# Side-chain edits in a minibinder against an HxlR-type helix-turn-helix protein

A tyrosine on one strand of the target, an HTH hxlR-type domain-containing protein, joined nearby helix residues to form a largely nonpolar patch. Charged side chains and a loop with two consecutive prolines made up much of the remaining site.

Target sequence: MDVKNSCDDPCPIARSLAVAGDAWSILILRDAHAGIARFDQFRKSLGIAPTMLTRRLAALTEEGLLEKRRYSEHPPREEYLLTAAGRDFLPVLFMIGAWGRQYRGGGKLTRFFDAQTGTEIKAVAVDEITGAKIGTRPMRIVTPDES

The starting design was a 94-residue minibinder that met this site mainly through helix 3, assisted by helices 2 and 4.

Starting sequence: GMTPEELKAAMYEVLHQIAKLNLENVTDEEERELLREFIQAIEDGVDPTVMTLRVTLDWLWDEYVGWLGEEEREKFEKLADRFTELYEEYERQQ

Predicted complex (target, then binder):
Amino acid sequence: MDVKNSCDDPCPIARSLAVAGDAWSILILRDAHAGIARFDQFRKSLGIAPTMLTRRLAALTEEGLLEKRRYSEHPPREEYLLTAAGRDFLPVLFMIGAWGRQYRGGGKLTRFFDAQTGTEIKAVAVDEITGAKIGTRPMRIVTPDES
Amino acid sequence: GMTPEELKAAMYEVLHQIAKLNLENVTDEEERELLREFIQAIEDGVDPTVMTLRVTLDWLWDEYVGWLGEEEREKFEKLADRFTELYEEYERQQ
């Protein structure tokens, strides 16, 4: 039985999870943002079984978050580069990390710094219109109407 | 002409040959077991997507190229060219 309705779900979170909703996909996107691009590099970084890695990279490529770029012809060799959609996932990774640092902290944690200013990056999510942090103002949910 | 399903099966058979070439040259037992598992999955009729087959070619090269001598690299290159020909025909039919 194949469950296919997440991509057609009116919930944008559900649609996102259909593409990037498993742990390996999230970690692959993290590594891609860190500049990892080759299969062997991903495998070494993640410790993932190679057949699982092939499926996850293929899925991310099919869904348009990564694209294959050939950099050698004999034999053909490919890199997995972030697309615009894949690059735009970085703030999502930062918010996952911010939550994890807050509620799953302890020990040494990876830190991210602005390369120009030398200051540590502190990620927050805000409403573009009001400037308020998400979660601090009353919210009303509106679902699509049936006609 | 070959159908998309026949092209996919041929691509998978090329990967089968590449995996066997690698198994003949890789000496790390953990890596050998992973190659055997892949070969067994092909023989068991596992049916991955064409994009997964493309990524599998990258695995079979990136992880194992260091074990291959010049003759074996040439064999790999011929098999990879064959795969590419099959893939390009598959894409033309899409």

A script chose the edits, and each step was made on the best design so far. All structures and binding changes described here were predicted by computation, and none was observed experimentally.

## Step 1: Val55Thr

Val55, on binder helix 3, lay against target Phe39, Thr54, Leu57, Ala58 and Tyr80. With Val55Thr, predicted association was strongly disfavored relative to the starting design, which was retained. The variant could not be placed reliably on the target. Threonine nearly matches valine in shape, so the likely cost was burying a hydroxyl in nonpolar surroundings.

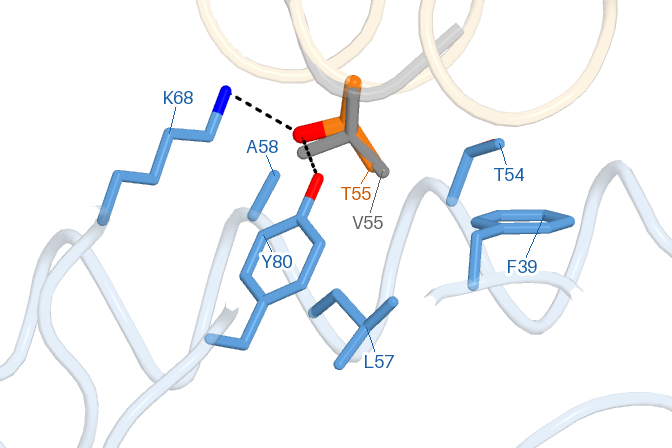
Val55Thr, with the old side chain in gray, the new one in orange, and target Phe39, Thr54, Leu57, Ala58, Lys68 and Tyr80 in blue. The close-ups each come from a single predicted structure, whose polar contacts are dashed; the description keeps to bonds found in a majority of the models.

## Step 2: Leu34Tyr

Leu34, on binder helix 2, touched target Pro50. Predicted affinity improved with Leu34Tyr, making this the best design so far. The tyrosine kept that contact and also reached target Arg43 and Ala49, suggesting that its larger ring covered surface that leucine had left open.

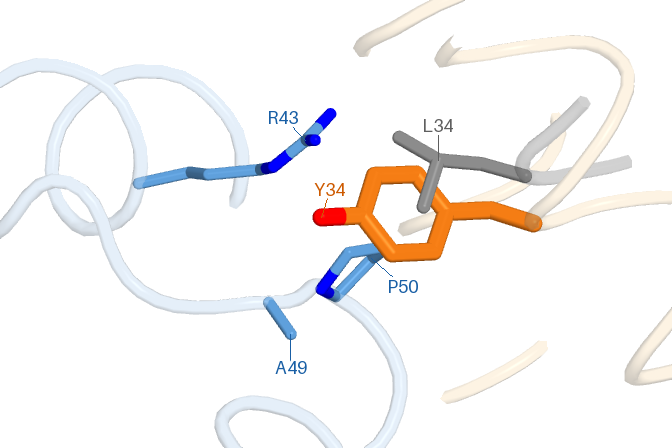
Leu34Tyr beside target Arg43, Ala49 and Pro50.

## Step 3: Met51Tyr and Asp62His

On binder helix 3, Met51 contacted target Ala58, Thr61 and Glu62. Binder Asp62 met target Phe39 and Asp40 and formed a salt bridge with target Arg77. The two edits made the binder a far looser predicted partner and were dropped. No dependable complex emerged. Crowding by the tyrosine or loss of the salt bridge could have been responsible.

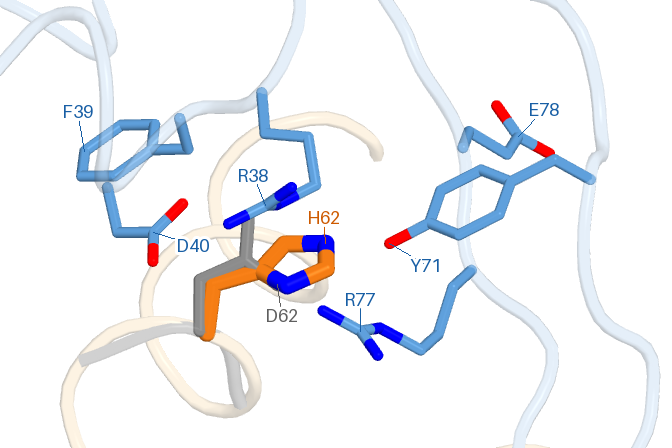
Asp62His, overlaid on the earlier design's pose, near target Phe39, Asp40 and Arg77.

## Step 4: Tyr34Pro and Asp58Tyr

Binder Tyr34 covered target Arg43, Ala49 and Pro50, while Asp58, on binder helix 3, paired with target Lys68 and hydrogen-bonded to target Tyr80. As a result of these edits, much predicted affinity was lost, and neither was kept. The binding geometry was uncertain. Proline may have disrupted helix 2, and tyrosine may have been too bulky for the aspartate's place.

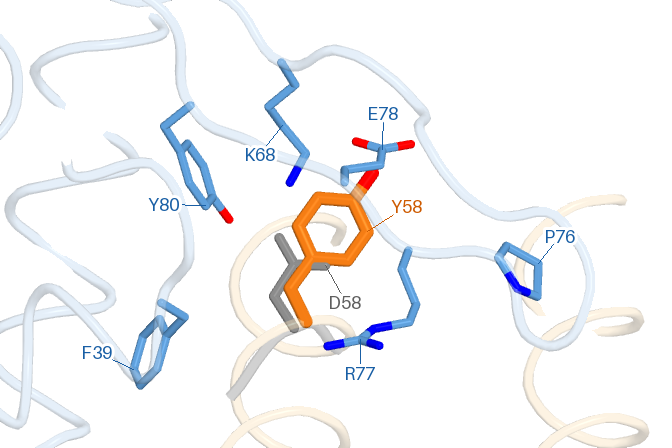
Asp58Tyr, overlaid on the earlier design's pose, near target Lys68, Glu78 and Tyr80.

## Step 5: Arg54Tyr, Trp59Arg and Glu63Met

Along binder helix 3, Arg54 and Glu63 formed salt bridges with target Glu78 and Arg43, respectively, and binder Trp59 rested on target Phe39 and Pro50. With all three replaced, the modelled complex seemed much more loosely bound, and the variant was set aside. Its contacts could not be assigned with confidence. Removing a large aromatic surface and two charge pairs at once plausibly explained the decline.

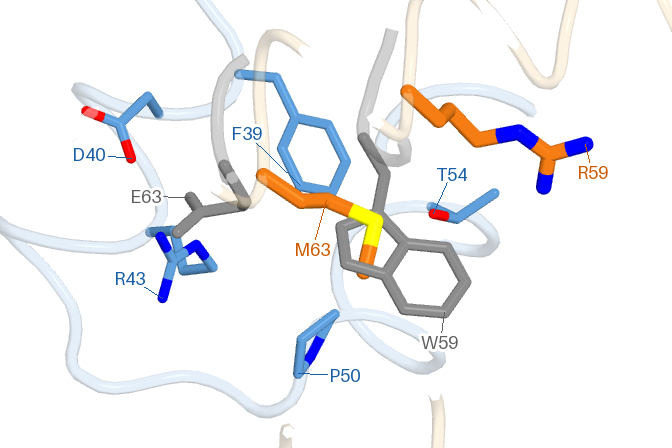
Glu63Met and Trp59Arg with target Phe39, Asp40, Arg43, Pro50 and Thr54.

## Step 6: Trp61Lys

Trp61, on binder helix 3, leaned against target Pro75 and Arg77. Predicted binding of the Trp61Lys variant was judged far worse than that of the best design so far, so tryptophan stayed. No trustworthy arrangement was obtained. Lysine probably could not replace the broad ring against proline, and its charge may have repelled the target arginine.

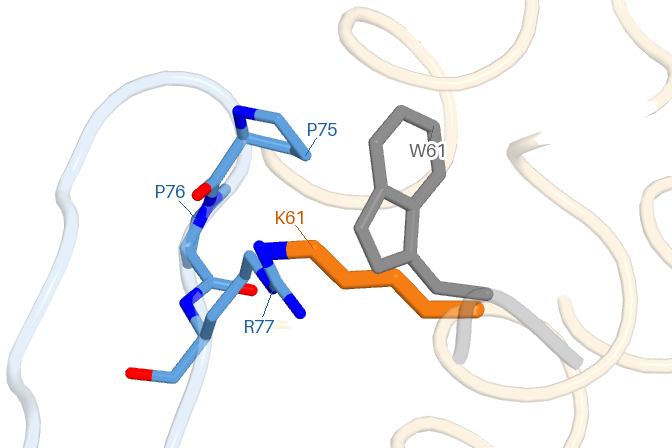
Trp61Lys, overlaid on the earlier design's pose, beside target Pro75, Pro76 and Arg77.

## Step 7: Glu63His and Asp81Asn

Binder Glu63 touched target Phe39 and Asp40 besides pairing with Arg43, whereas Asp81, on binder helix 4, only grazed target Pro76. For the double variant, predicted association was on par with the best design so far, which was retained. Binder His63 hydrogen-bonded to and packed against target Arg43, perhaps compensating for the salt bridge. Binder Asn81 made only marginal contacts.

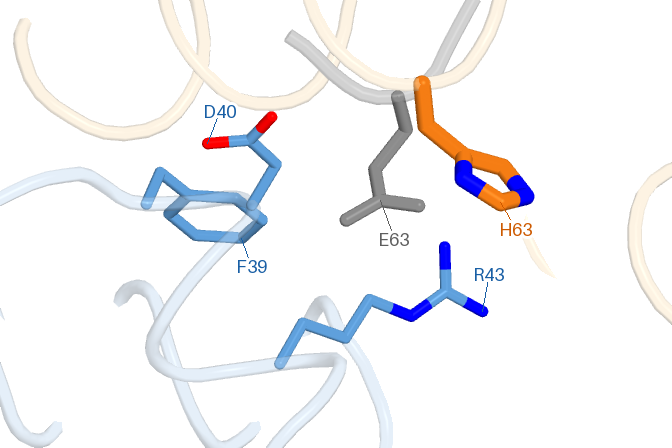
Glu63His with target Phe39, Asp40 and Arg43.

## Step 8: Arg54Met

Binder Arg54 paired with target Glu78 but also lay against the like-charged target Lys68. Predicted affinity showed little departure from the best design so far, and Arg54Met was not adopted. Methionine still touched the lysine. Losing an attraction and a repulsion together may have left the balance even.

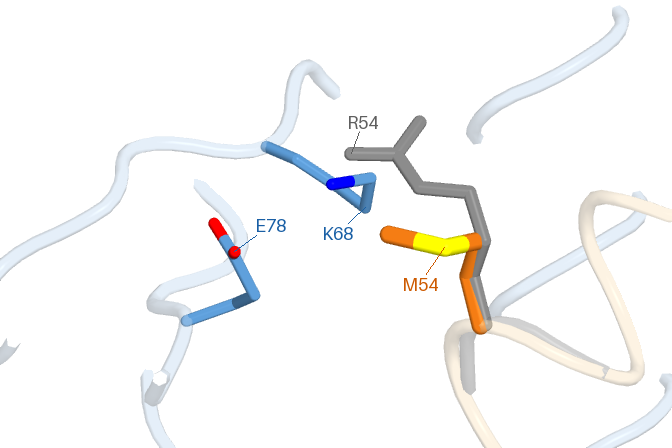
Arg54Met with target Lys68 and Glu78.

## Step 9: Glu31Asn and Val55Leu

Glu31, on binder helix 2, formed a salt bridge with target Arg43, and binder Val55 occupied the nonpolar patch. Together, the edits made the binder a tighter predicted partner, and both were carried forward.

Binder Asn31 scarcely reached the arginine, and binder Leu55 kept all of valine's neighbors except target Phe39. Elsewhere, binder Met51 and Thr52 gained contacts with target Tyr80 and Thr54, respectively. The helix may have settled more favorably, although neither edit could be credited alone.

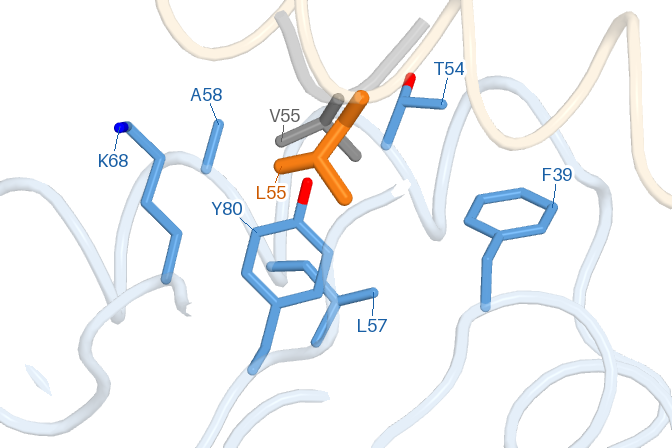
Val55Leu among target Phe39, Thr54, Leu57, Ala58 and Tyr80.

## Step 10: Pro48Tyr, Leu55Val and Asp81Tyr

Pro48, in a binder loop, had no consistent target contact. Binder Leu55 sat against target Thr54, Leu57, Ala58 and Tyr80, and binder Asp81 brushed target Pro76. With the three edits, the modelled complex seemed more tightly bound, and the variant became the best design so far.

Binder Tyr81 hydrogen-bonded to target His74 and the Glu73 backbone and rested on target Pro76. The restored valine regained target Phe39, while binder Tyr48 just reached target Arg55. Any of these might have contributed.

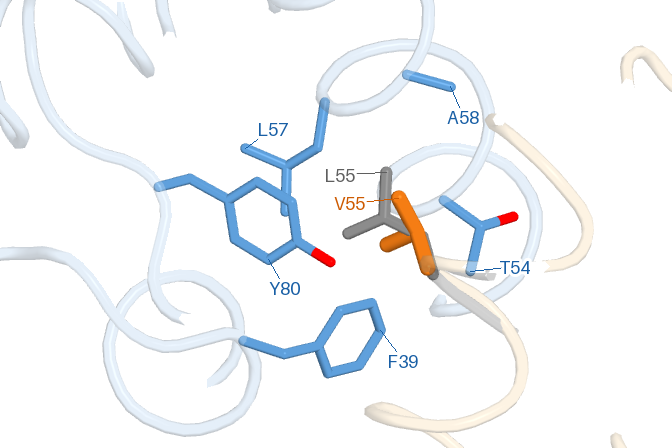
Leu55Val among target Phe39, Thr54, Leu57, Ala58 and Tyr80.

## Step 11: Tyr81Ser

Binder Tyr81 engaged the target loop at Glu73, His74 and Pro76. Predicted binding of the Tyr81Ser variant was judged about equivalent, and tyrosine remained. Serine made no lasting target contact, which suggested that the tyrosine's hydrogen bonds added little, perhaps because water could satisfy the same groups.

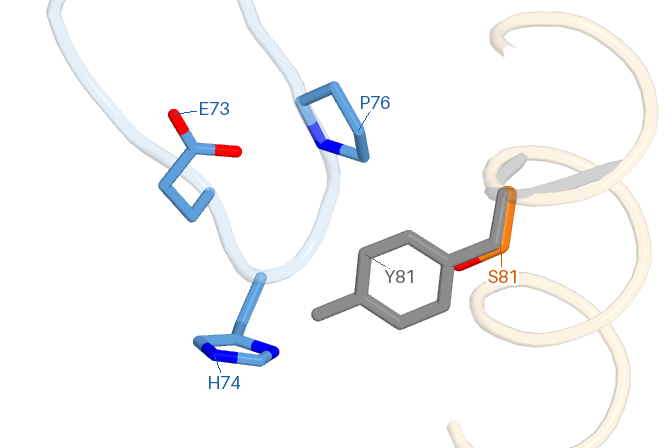
Tyr81Ser beside target Glu73, His74 and Pro76.

## Step 12: Tyr34Glu and Glu88Gln

Binder Tyr34 now lay on target Ala49 and Pro50, and Glu88, on binder helix 4, formed a salt bridge with target Arg70. With both edits, predicted association was disfavored relative to the best design so far, and they were discarded. Binder Glu34 paired with target Arg43 and still touched Pro50, but binder Gln88 hardly met target Arg70. The new salt bridge apparently did not offset losing the ring, the old salt bridge, or both.

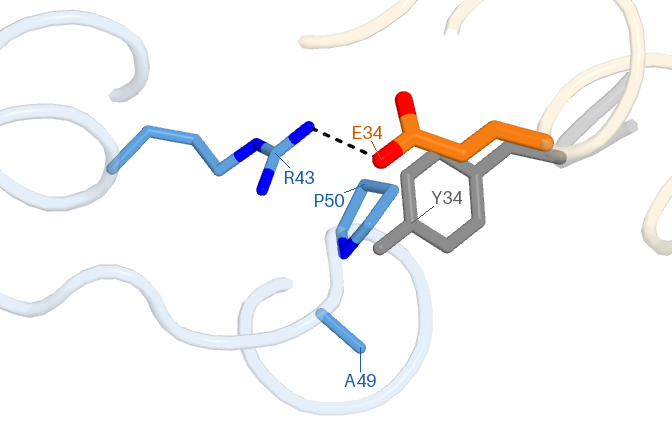
Tyr34Glu beside target Arg43, Ala49 and Pro50.

## Step 13: Tyr34His, Gln40Glu and Gln93Arg

Binder Tyr34 contacted target Ala49 and Pro50, while binder Gln40 (helix 2) and Gln93 (helix 4) had no regular target partners. Predicted affinity after the three edits stayed near that of the best design so far, so none was kept. Binder His34 retained target Pro50, and neither new charge engaged the target. A smaller ring may therefore have sufficed here.

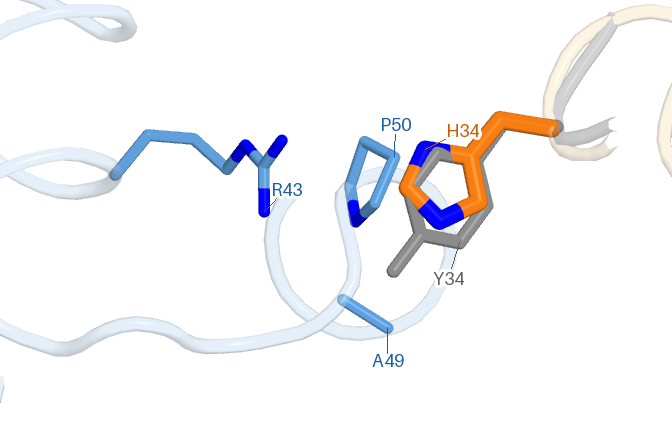
Tyr34His beside target Arg43, Ala49 and Pro50.

## Step 14: Tyr48Asp, Thr52Ser and Val55Phe

Binder Tyr48 skimmed target Arg55. On binder helix 3, Thr52 touched target Thr54 and Arg55, and binder Val55 filled the nonpolar patch. These edits caused a large loss of predicted affinity and were rejected.

Binder Asp48 gained a salt bridge with target Arg55, and binder Ser52 hydrogen-bonded to target Thr54. The new phenylalanine stayed on the patch but lost target Phe39. It may have been too large, though the contacts did not single out a cause.

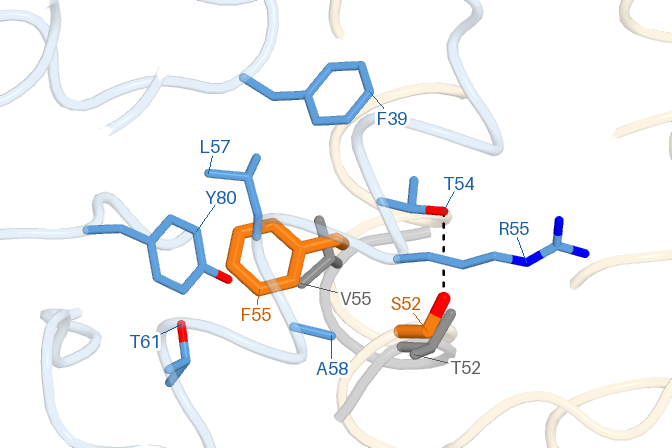
Val55Phe and Thr52Ser with target Phe39, Thr54, Arg55, Leu57, Ala58 and Tyr80.

## Step 15: Asp58His

Binder Asp58 hydrogen-bonded to target Tyr80 and the backbone of target Glu78. Asp58His made the binder a much looser predicted partner, so aspartate was retained. Histidine still hydrogen-bonded to both residues, but binder Arg54 lost its bond to the target Pro76 backbone, and binder Glu88 lost its salt bridge with target Arg70. The bulkier ring may have displaced neighboring contacts, and the missing negative charge may also have mattered.

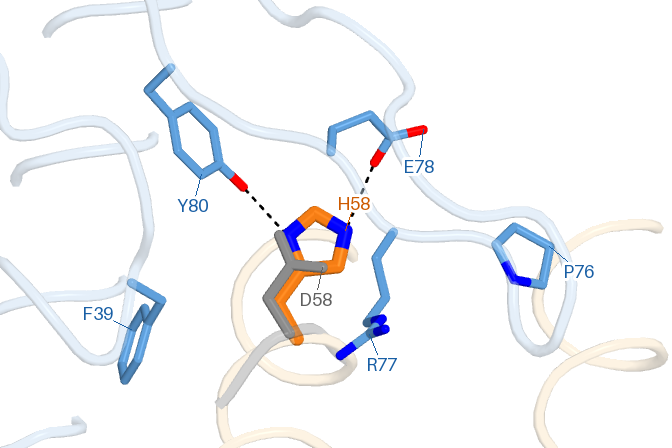
Asp58His with target Phe39, Pro76, Arg77, Glu78 and Tyr80.

## Step 16: Leu57Met, Asp62Ala and Glu77Asp

On binder helix 3, Leu57 lightly touched target Pro76, and binder Asp62 hydrogen-bonded to the backbone of the like-charged target Asp40. Glu77, on binder helix 4, hydrogen-bonded to target His74. With all three edited, the modelled complex seemed about as tightly bound, and the best design so far stood. The new residues made little or no target contact. Reduced repulsion, or new packing of binder Ala80 and Tyr81 against target Pro75, may have offset the lost bonds.

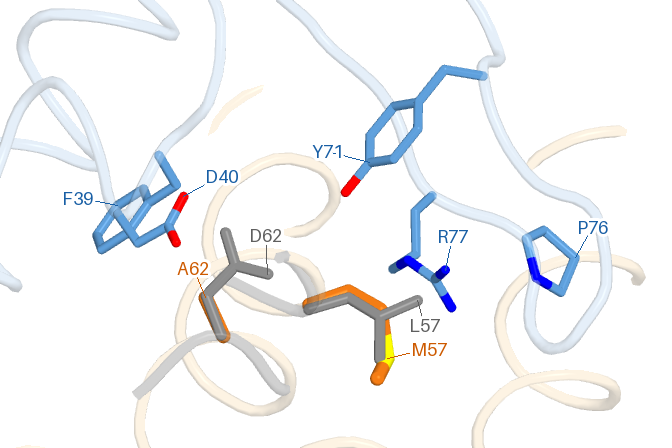
Asp62Ala and Leu57Met near target Phe39, Asp40, Pro76 and Arg77.

## Step 17: Tyr87Asp

Tyr87, on binder helix 4, lay against target Lys68. Predicted binding of the Tyr87Asp variant was judged far worse, and the edit was dropped. The aspartate made no stable target contact. Binder Met51 also lost the lysine, although binder Asp58 gained a salt bridge to it. The ring probably supported packing around the lysine that a charge pair could not replace.

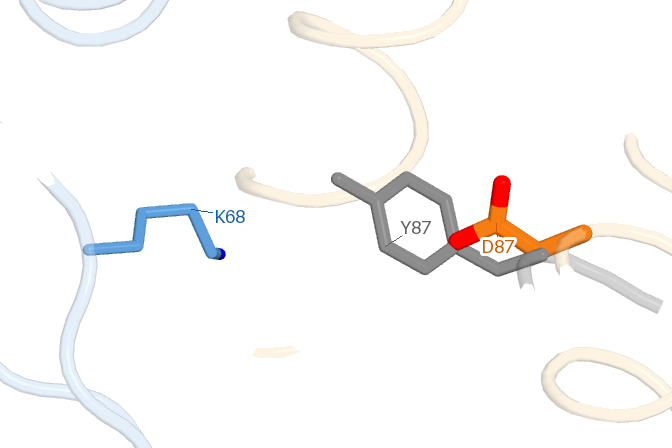
Tyr87Asp beside target Lys68.

## Step 18: Glu63Asp

Binder Glu63 packed against target Arg43 and formed a salt bridge with it. With Glu63Asp, predicted association was on par with the best design so far, and glutamate stayed. The shorter side chain lost the packing but preserved the salt bridge, suggesting that exact length mattered little.

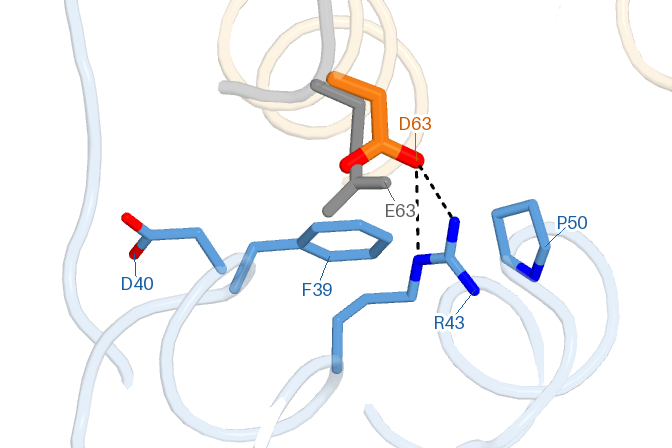
Glu63Asp with target Phe39, Asp40, Arg43 and Pro50.

## The design carrying Glu31Asn, Leu34Tyr, Pro48Tyr and Asp81Tyr

The design from step 10 ranked best overall, with a confidently modelled interface and far better predicted binding than the start. Of its four net edits, only Leu34Tyr had been introduced alone.

Final sequence: GMTPEELKAAMYEVLHQIAKLNLENVTDEENREYLREFIQAIEDGVDYTVMTLRVTLDWLWDEYVGWLGEEEREKFEKLAYRFTELYEEYERQQ

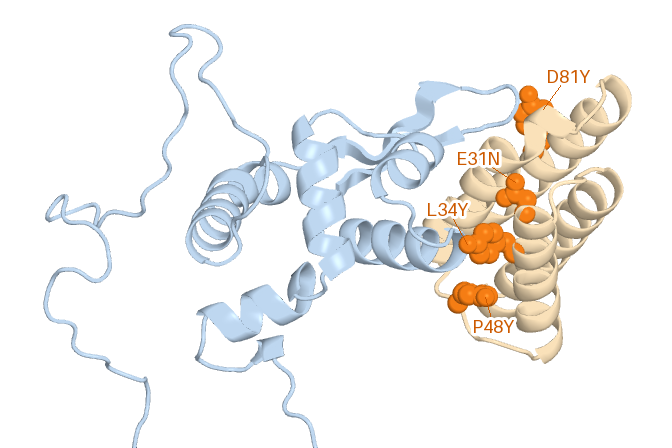
The final complex, with the target in pale blue, the binder in pale orange and side chains that differ from the start as orange spheres.

## What the predictions favored

Single edits identified four binder positions that carried the predicted interface. The predictions favored a compact nonpolar residue at 55, facing target Phe39 and Tyr80, and aspartate at 58, bonded to target Tyr80 and the Glu78 backbone. They also favored tryptophan at 61, against target Pro75 and Arg77, and tyrosine at 87, against target Lys68. A ring at binder position 34 helped over target Pro50. Binder Met51, Thr52, Trp59 and Glu88 may have mattered too, but were changed only in combinations.

Binder positions 54, 62, 63, 77 and 81 tolerated at least one replacement, and leucine at 55 was compatible with a predicted gain. The predictions argued against a polar group at binder position 55, rings at 58, and charged replacements for the aromatics at 61 and 87. Less directly, they also disfavored phenylalanine at 55 and proline or glutamate at 34.